# A minibinder against a Bradyrhizobium immunity protein

A phenylalanine on a short helical turn was the landmark of this site, sitting beside a sheet with more aromatic side chains and a strand open to backbone pairing. The target was immunity protein 50 of a polymorphic toxin system from Bradyrhizobium, and the binder was a 63-residue miniprotein.

Target sequence: MRELGSAESGNGPDEINWHDGVLVDLRFSGFEANEPEFTLVVDLYPNDDSSAVRRRYHCVGTGVTRFIMSGDIARLLKNRASGNIDLLRMEFTADTEILVACLFGGTLEVEARSFRLMESTT

Starting binder: PNEPSLEEKIEILEELVKEVEKEDPGAKLSPEDRLNIYIVGLFSNGKQVEIDTEFFEYLAQFA

Modelled complex:
Amino acid sequence: MRELGSAESGNGPDEINWHDGVLVDLRFSGFEANEPEFTLVVDLYPNDDSSAVRRRYHCVGTGVTRFIMSGDIARLLKNRASGNIDLLRMEFTADTEILVACLFGGTLEVEARSFRLMESTT
Amino acid sequence: PNEPSLEEKIEILEELVKEVEKEDPGAKLSPEDRLNIYIVGLFSNGKQVEIDTEFFEYLAQFA
Repeated sequence: MRELGSAESGNGPDEINWHDGVLVDLRFSGFEANEPEFTLVVDLYPNDDSSAVRRRYHCVGTGVTRFIMSGDIARLLKNRASGNIDLLRMEFTADTEILVACLFGGTLEVEARSFRLMESTT
Repeated sequence: PNEPSLEEKIEILEELVKEVEKEDPGAKLSPEDRLNIYIVGLFSNGKQVEIDTEFFEYLAQFA
């Protein structure tokens, strides 16, 4: 994995296009250190080019304080092959960042201390 | 109230965990495993999942 950036350093999750991306996986970690970490695994089109092959990214939230998910899991799974992400939106305060993923069939909202974007390497 | 209390979330989780333990009695379920069980269980039943710091702290005891 190669770090691309955050809101603080630039090139964070909100600076790349998530439209027609695929939500591949979501996971939590970091409970042994008492700092919950959240990872979205997504396949996104580079440079807004839907004729290209999607690349895999990890969007990682550190210090997670809230997680909300709603929608229809059957519809989300149905849309996995053709893209199930409509857009990503982020909100920023002094102490926290809020990531909202609008999916075709649902919504995911995560509040954390910070988020960063990582690119998968082969 | 409209959203479950921490105690209600714990009751839901532990019932789901018991079903998992029936199928795999030797399983050691991490905080991450329990959280995944909770999320999938609620979402599969058409329910909104809402998790906060209190629930994360509860899960951390299983680390």

All structures were modeled, and every statement about binding is a prediction from the modeled interface rather than a measurement. Each step was made from the best design so far, called the reference, and compared with it.

## The second helix and its neighbors

The first step changed binder isoleucine 39 to serine. The isoleucine, in the second helix, lay against target Phe28 and Phe67. Predicted binding was much weaker, and the start remained the reference. The variant could not be placed reliably on the target, so there were no new contacts to read. A small polar side chain was probably a poor cover for those aromatic rings.

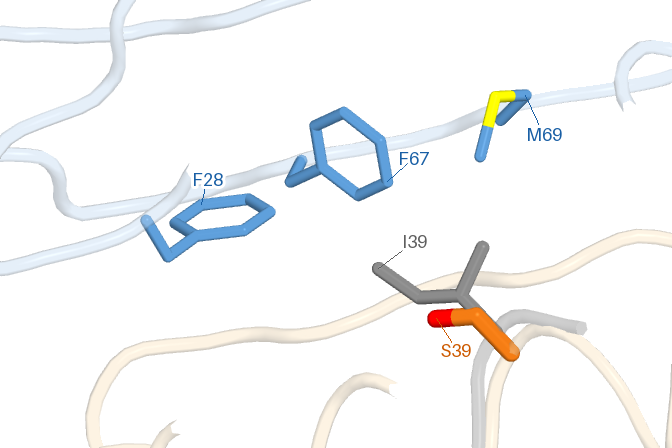
Binder isoleucine 39 (gray) to serine (orange), with target Phe28, Phe67 and Met69 in blue. Here and below, any dashes link polar atoms that lie close in one sampled model; the text follows the consensus of the predictions, so the two can differ.

Next came glutamine 48 to asparagine, phenylalanine 56 to tyrosine and leucine 59 to alanine. The binder's loop residue Gln48 had touched target Ile68 and Ser70. In its third helix, Phe56 had nestled among target Phe28, Phe31, Pro36, Val64 and Thr65, and Leu59 had met target Phe31. The predicted effect was strongly negative. Asn48 kept target Ser70 and hydrogen-bonded to the Gly71 backbone, but Tyr56 held only Phe31 and Pro36, and Ala59 made no lasting contact. The added hydroxyl may have fitted badly in a largely nonpolar pocket, though the other replacements could share the blame.

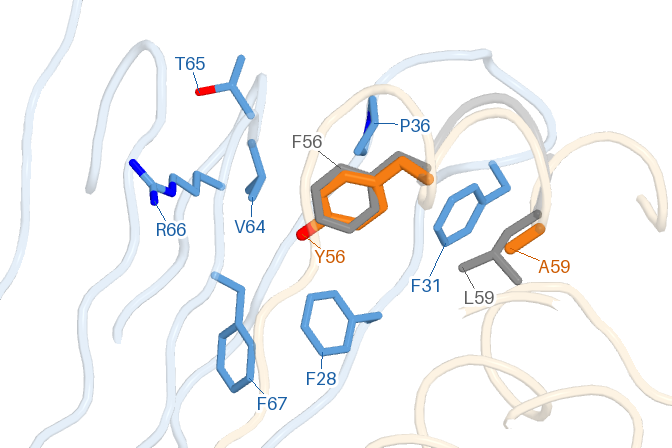
Binder phenylalanine 56 to tyrosine and leucine 59 to alanine, with target Phe28, Phe31, Pro36, Val64 and Thr65.

Binder phenylalanine 43 to leucine altered a second-helix residue that rested on target Met69, Ser70, Gly71, Ile73 and Leu76. Predicted binding was stronger, and this became the reference. Leu43 retained target Met69, Ser70 and Ile73, while binder Glu50 gained packing against target Arg66, and binder Ala63 against target Phe31. The smaller hydrophobic side chain may have let the rest of the binder settle more comfortably.

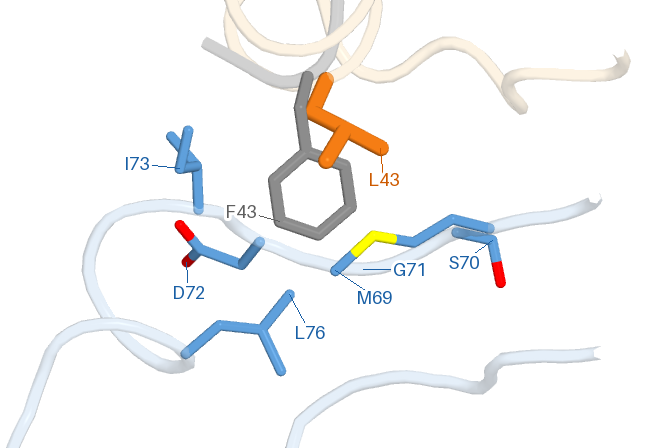
Binder phenylalanine 43 to leucine, with target Met69 through Ile73 and Leu76.

The following step combined glutamate 32 to leucine, leucine 43 to glutamine and threonine 53 to asparagine. Binder Glu32 had touched target Ser29 and Phe31, near the like charge of the target's own Glu32. Leu43 had covered target Met69, Ser70 and Ile73, and Thr53 had bonded to the target Thr65 backbone through both main chain and side chain. Together they had a negative predicted effect. Leu32 met target Phe28 and Phe31, Gln43 kept Met69 and bonded to the Gly71 backbone, and Asn53 lost the side-chain bond to Thr65. That loss, or the polarity at position 43, could account for the result.

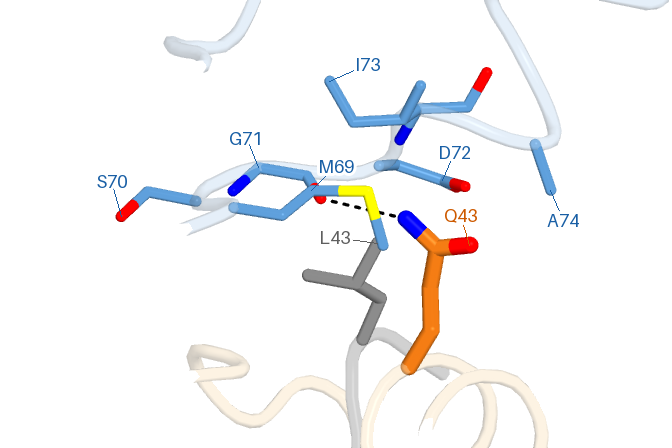
Binder leucine 43 to glutamine, with target Met69 through Ala74.

## The paired strands and their flanks

Binder glutamine 48 to proline was then tried alone, just ahead of the binder's strand, where the glutamine lay on target Ile68 and Ser70. Predicted binding was essentially unchanged, so the reference stood. Pro48 only grazed target Met69 and Ser70, and a salt bridge between binder Glu3 and target Arg66 disappeared. Apparently neither that bridge nor the glutamine's packing was essential.

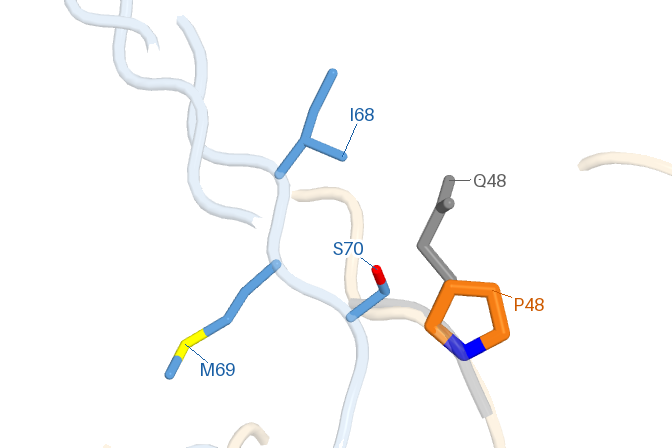
Binder glutamine 48 to proline, with target Ile68, Met69 and Ser70.

Isoleucine 39 to glutamine, glutamate 50 to lysine and threonine 53 to serine came together. In the reference, binder Ile39 touched target Phe67, Glu50 lay on target Ile68 and formed a salt bridge with Arg66, and Thr53 bonded to target Thr65. The variant was predicted to bind more weakly. Gln39 reached target Phe67 and Met69, Lys50 kept Ile68 without the salt bridge, and Ser53 kept only the main-chain bond. A positive charge beside an arginine was a plausible cost, as was an amide on a nonpolar patch, but neither was isolated.

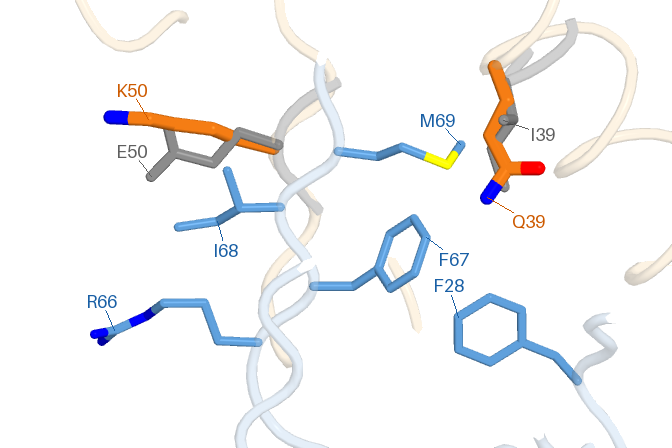
Binder glutamate 50 to lysine and isoleucine 39 to glutamine, with target Phe28 and Arg66 through Met69.

In the binder's third helix, alanine 60 to lysine lengthened a residue that only brushed target Phe31 and Asn34. The predicted effect was neutral, and the alanine stayed. Lys60 lay against target Asn34 and hydrogen-bonded to it, but such a bond at the rim probably offered little over contact with water.

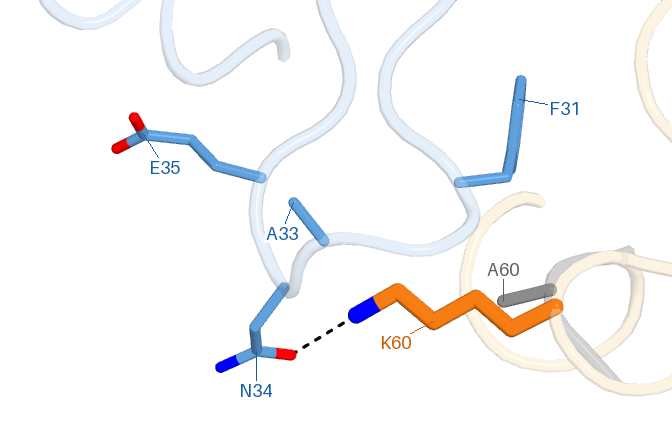
Binder alanine 60 to lysine, with target Phe31, Ala33, Asn34 and Glu35.

Another step joined leucine 43 to valine, isoleucine 51 to phenylalanine and aspartate 52 to threonine. Binder Leu43 had sat on target Met69, Ser70 and Ile73, Ile51 had packed and paired backbones with target Phe67, and Asp52 had skimmed target Thr65 and Arg66. Predicted binding came out weaker. Phe51 added target Phe28 and Thr52 leaned on Arg66, but Val43 touched only Asp72, and binder Ile39 lost target Phe67. Valine may have been too short for its patch, or the new ring may have crowded Ile39.

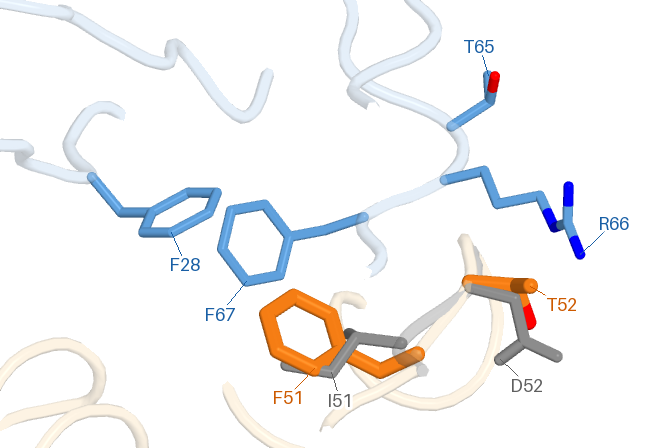
Binder isoleucine 51 to phenylalanine and aspartate 52 to threonine, with target Phe28, Thr65, Arg66 and Phe67.

Leucine 35 to isoleucine, glutamine 48 to proline and valine 49 to leucine followed. Binder Leu35 had touched target Phe28, Gln48 had touched target Ile68 and Ser70, and Val49 had met target Phe67 while pairing with the Met69 backbone. The predicted effect was positive, and all three entered the reference. Ile35 spanned target Phe28 and Phe31, Pro48 rested on Ser70, and Leu49 added packing against Met69 to the valine's contacts. Binder Leu59 eased away from target Phe31. Since the proline alone had been neutral, fuller hydrophobic coverage from position 35 or 49 seemed the likelier cause.

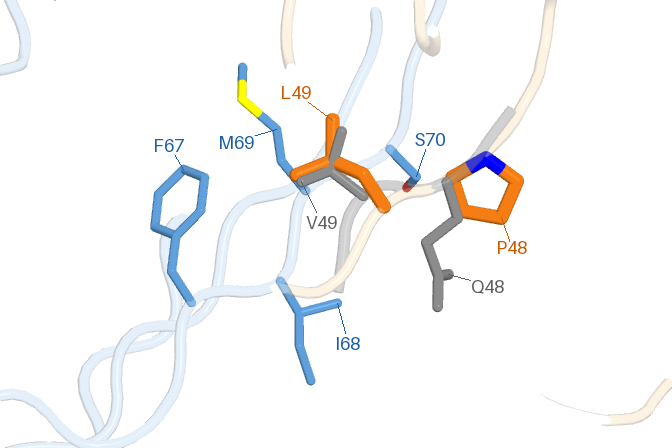
Binder valine 49 to leucine and glutamine 48 to proline, with target Phe67 through Ser70.

## The chain ends and the rim

Near the binder's amino terminus, glutamate 3 to phenylalanine replaced a loop residue that now had no persistent partner on the target. Predicted binding grew stronger, and the replacement was carried forward. Phe3 lay against target Ile68, probably shielding nonpolar surface that a carboxylate was ill suited to cover.

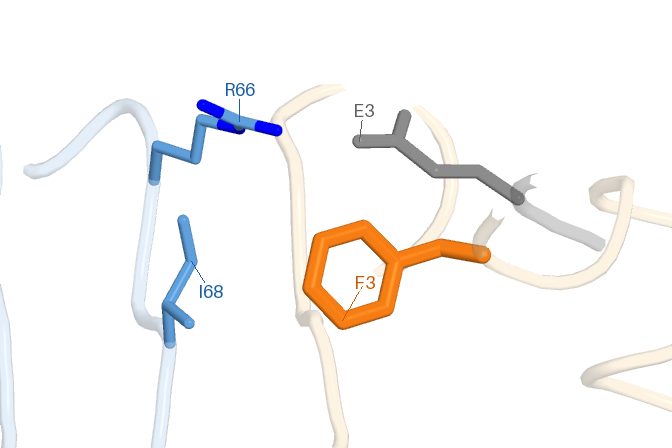
Binder glutamate 3 to phenylalanine, with target Arg66 and Ile68.

At the binder's other end, alanine 63 to histidine changed a residue touching target Phe31 and Glu32. This made no appreciable difference to predicted binding and was not kept. His63 had the same partners, suggesting that the ring found nothing useful beyond the alanine's reach.

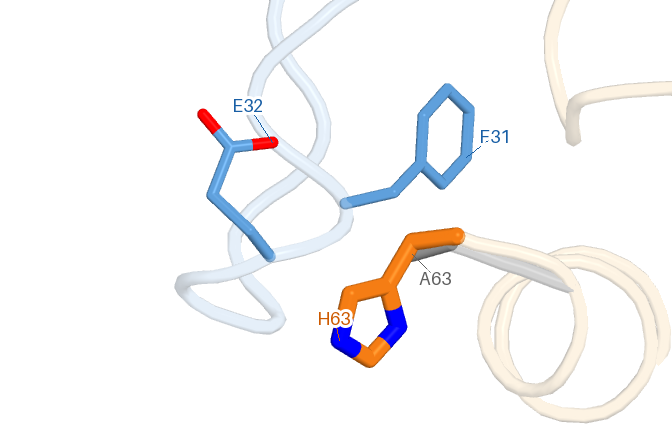
Binder alanine 63 to histidine, with target Phe31 and Glu32.

Binder isoleucine 35 to valine trimmed the side chain spanning target Phe28 and Phe31. Predicted binding held about level, and the isoleucine remained. Val35 kept only target Phe28, but binder Leu59 returned to target Phe31, perhaps compensating.

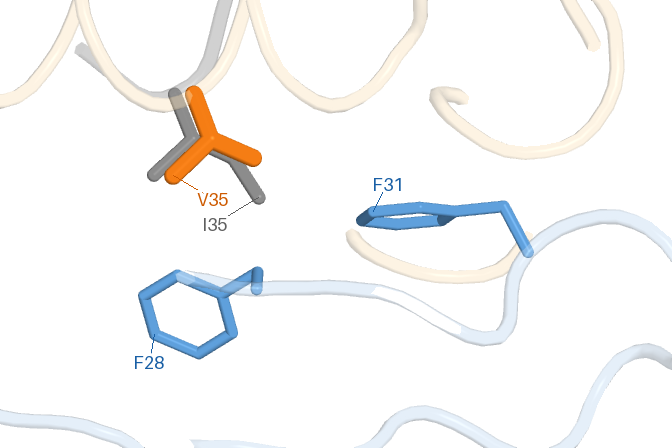
Binder isoleucine 35 to valine, with target Phe28 and Phe31.

Proline 48 to valine revisited the binder loop where it rested on target Ser70. The predicted effect was negligible, leaving the proline in place. Val48 touched the same serine. With glutamine, proline and valine faring alike, the position appeared tolerant.

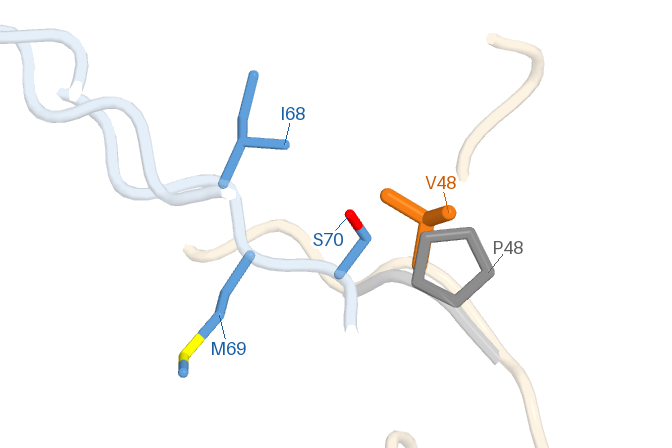
Binder proline 48 to valine, with target Ile68, Met69 and Ser70.

Binder aspartate 52 to glutamate extended a strand residue in glancing contact with target Thr65 and Arg66. Predicted binding was much the same, and the reference was retained. Glu52 was just as loosely engaged, so the extra length evidently did not buy a salt bridge to the arginine.

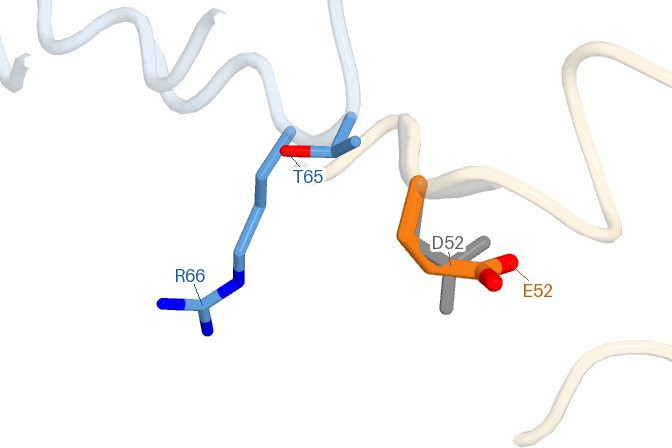
Binder aspartate 52 to glutamate, with target Thr65 and Arg66.

## Around target Phe31

Glutamate 32 to arginine, isoleucine 35 to leucine and alanine 63 to proline were made together. Binder Glu32 and Ile35 both lay on target Phe28 and Phe31, with the glutamate still near target Glu32, and binder Ala63 touched target Phe31 and Glu32. The predicted effect was large and negative. Leu35 kept both rings, but Arg32 scarcely reached them and Pro63 had no stable contact. Farther off, binder Ile39 lost target Phe67 and binder Leu43 lost target Ser70. Looser packing along the helix may have outweighed any relief of charge repulsion, though no single replacement could be blamed.

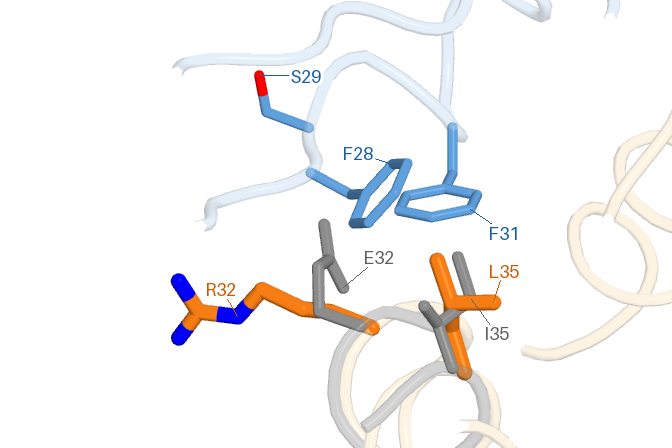
Binder glutamate 32 to arginine and isoleucine 35 to leucine, with target Phe28, Ser29 and Phe31.

Binder leucine 59 to arginine changed a residue that by now only grazed target Phe31. Predicted binding was far weaker, and the model gave no trustworthy arrangement of the complex. The leucine's slight contact did not explain so large an effect. It may have supported the binder's own fold, or a charge may have been unwelcome beside the aromatic patch.

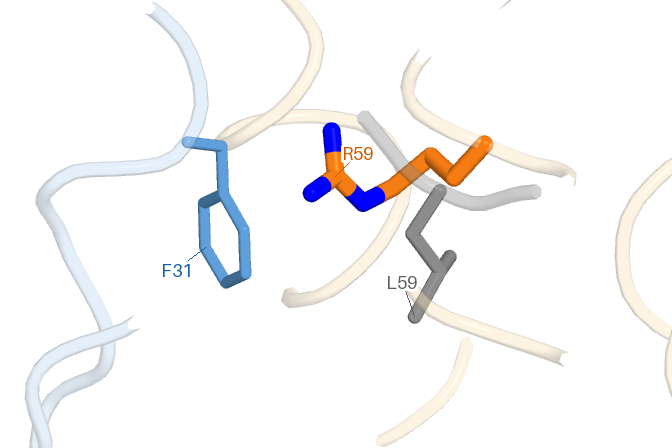
Binder leucine 59 to arginine, with target Phe31.

Binder glutamate 32 to valine replaced the acid that lay on target Phe28 and Phe31, close to target Glu32. Predicted binding hardly moved, and the glutamate stayed. Val32 touched only target Phe31. Either the repulsion had been minor, or its removal was offset by the lost packing.

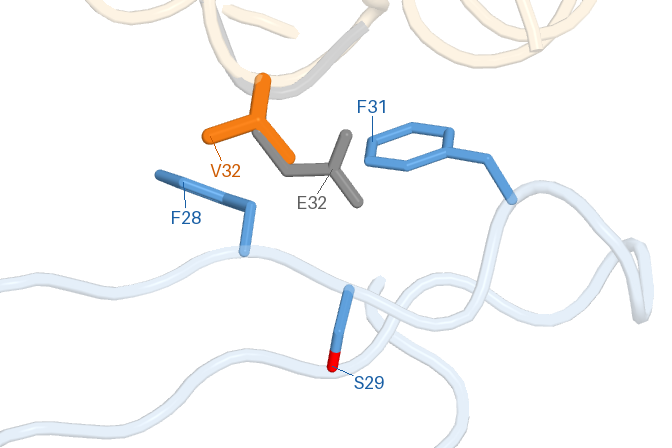
Binder glutamate 32 to valine, with target Phe28, Ser29 and Phe31.

Glutamate 32 to lysine was combined with glutamate 50 to asparagine and leucine 59 to phenylalanine. Binder Glu32 had lain on target Phe28 and Phe31, Glu50 had packed against target Ile68 and its salt-bridge partner Arg66, and Leu59 had brushed target Phe31. Much weaker binding was predicted. Lys32 only skimmed the rings, Asn50 lost the salt bridge and barely reached target Phe67 and Ile68, and Phe59 stayed at the fringe of Phe31. The lost contacts at positions 32 and 50 were plausible causes, though the bulk at 59 could also have mattered.

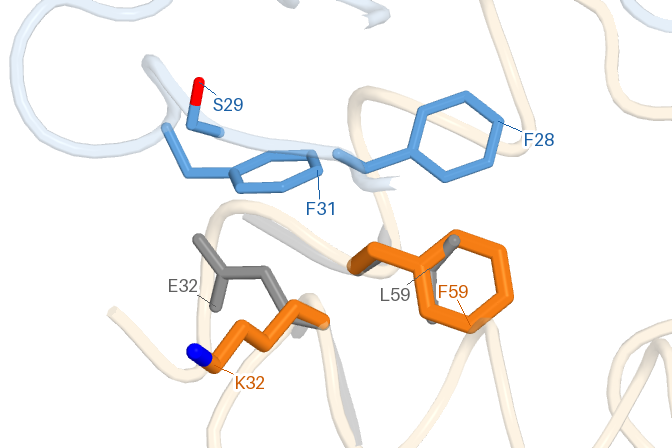
Binder glutamate 32 to lysine and leucine 59 to phenylalanine, with target Phe28, Ser29 and Phe31.

## The interface as a whole

The best design carried glutamate 3 to phenylalanine, leucine 35 to isoleucine, phenylalanine 43 to leucine, glutamine 48 to proline and valine 49 to leucine. Its predicted binding was far stronger than that of the start, and its interface was modeled with confidence.

Final binder: PNFPSLEEKIEILEELVKEVEKEDPGAKLSPEDRINIYIVGLLSNGKPLEIDTEFFEYLAQFA

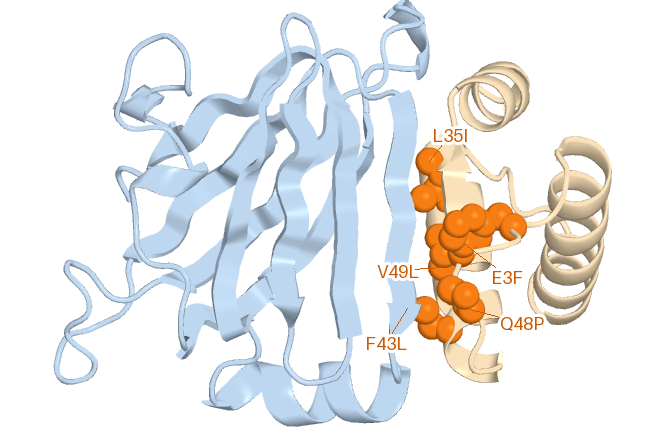
The final complex, with the target in pale blue, the binder in pale orange and the side chains that differ from the start as orange spheres.

The predictions favored a binder that extended the target's sheet and covered the nonpolar surface beside it. Binder Leu49, Ile51 and Thr53 paired backbones with target Met69, Phe67 and Thr65, respectively. Around them, the favored side chains were aliphatic at binder positions 35, 39 and 49, leucine at 43, phenylalanine at 56 among target Phe28, Phe31 and Pro36, and phenylalanine at 3 over target Ile68. Binder Glu50, facing target Arg66, and the Thr53 hydroxyl supplied the polar side-chain contacts, although positions 49, 50, 51, 53 and 56 were varied only in combinations.

Binder positions 48, 52, 60 and 63 accepted single replacements with little predicted effect, as did 32 when given valine. The clearest things to avoid, by prediction, were serine at 39 and arginine at 59. With less certainty, because they came in groups, the predictions also disfavored a positive charge at 32, glutamine or valine at 43, loss of the acid at 50 and tyrosine at 56.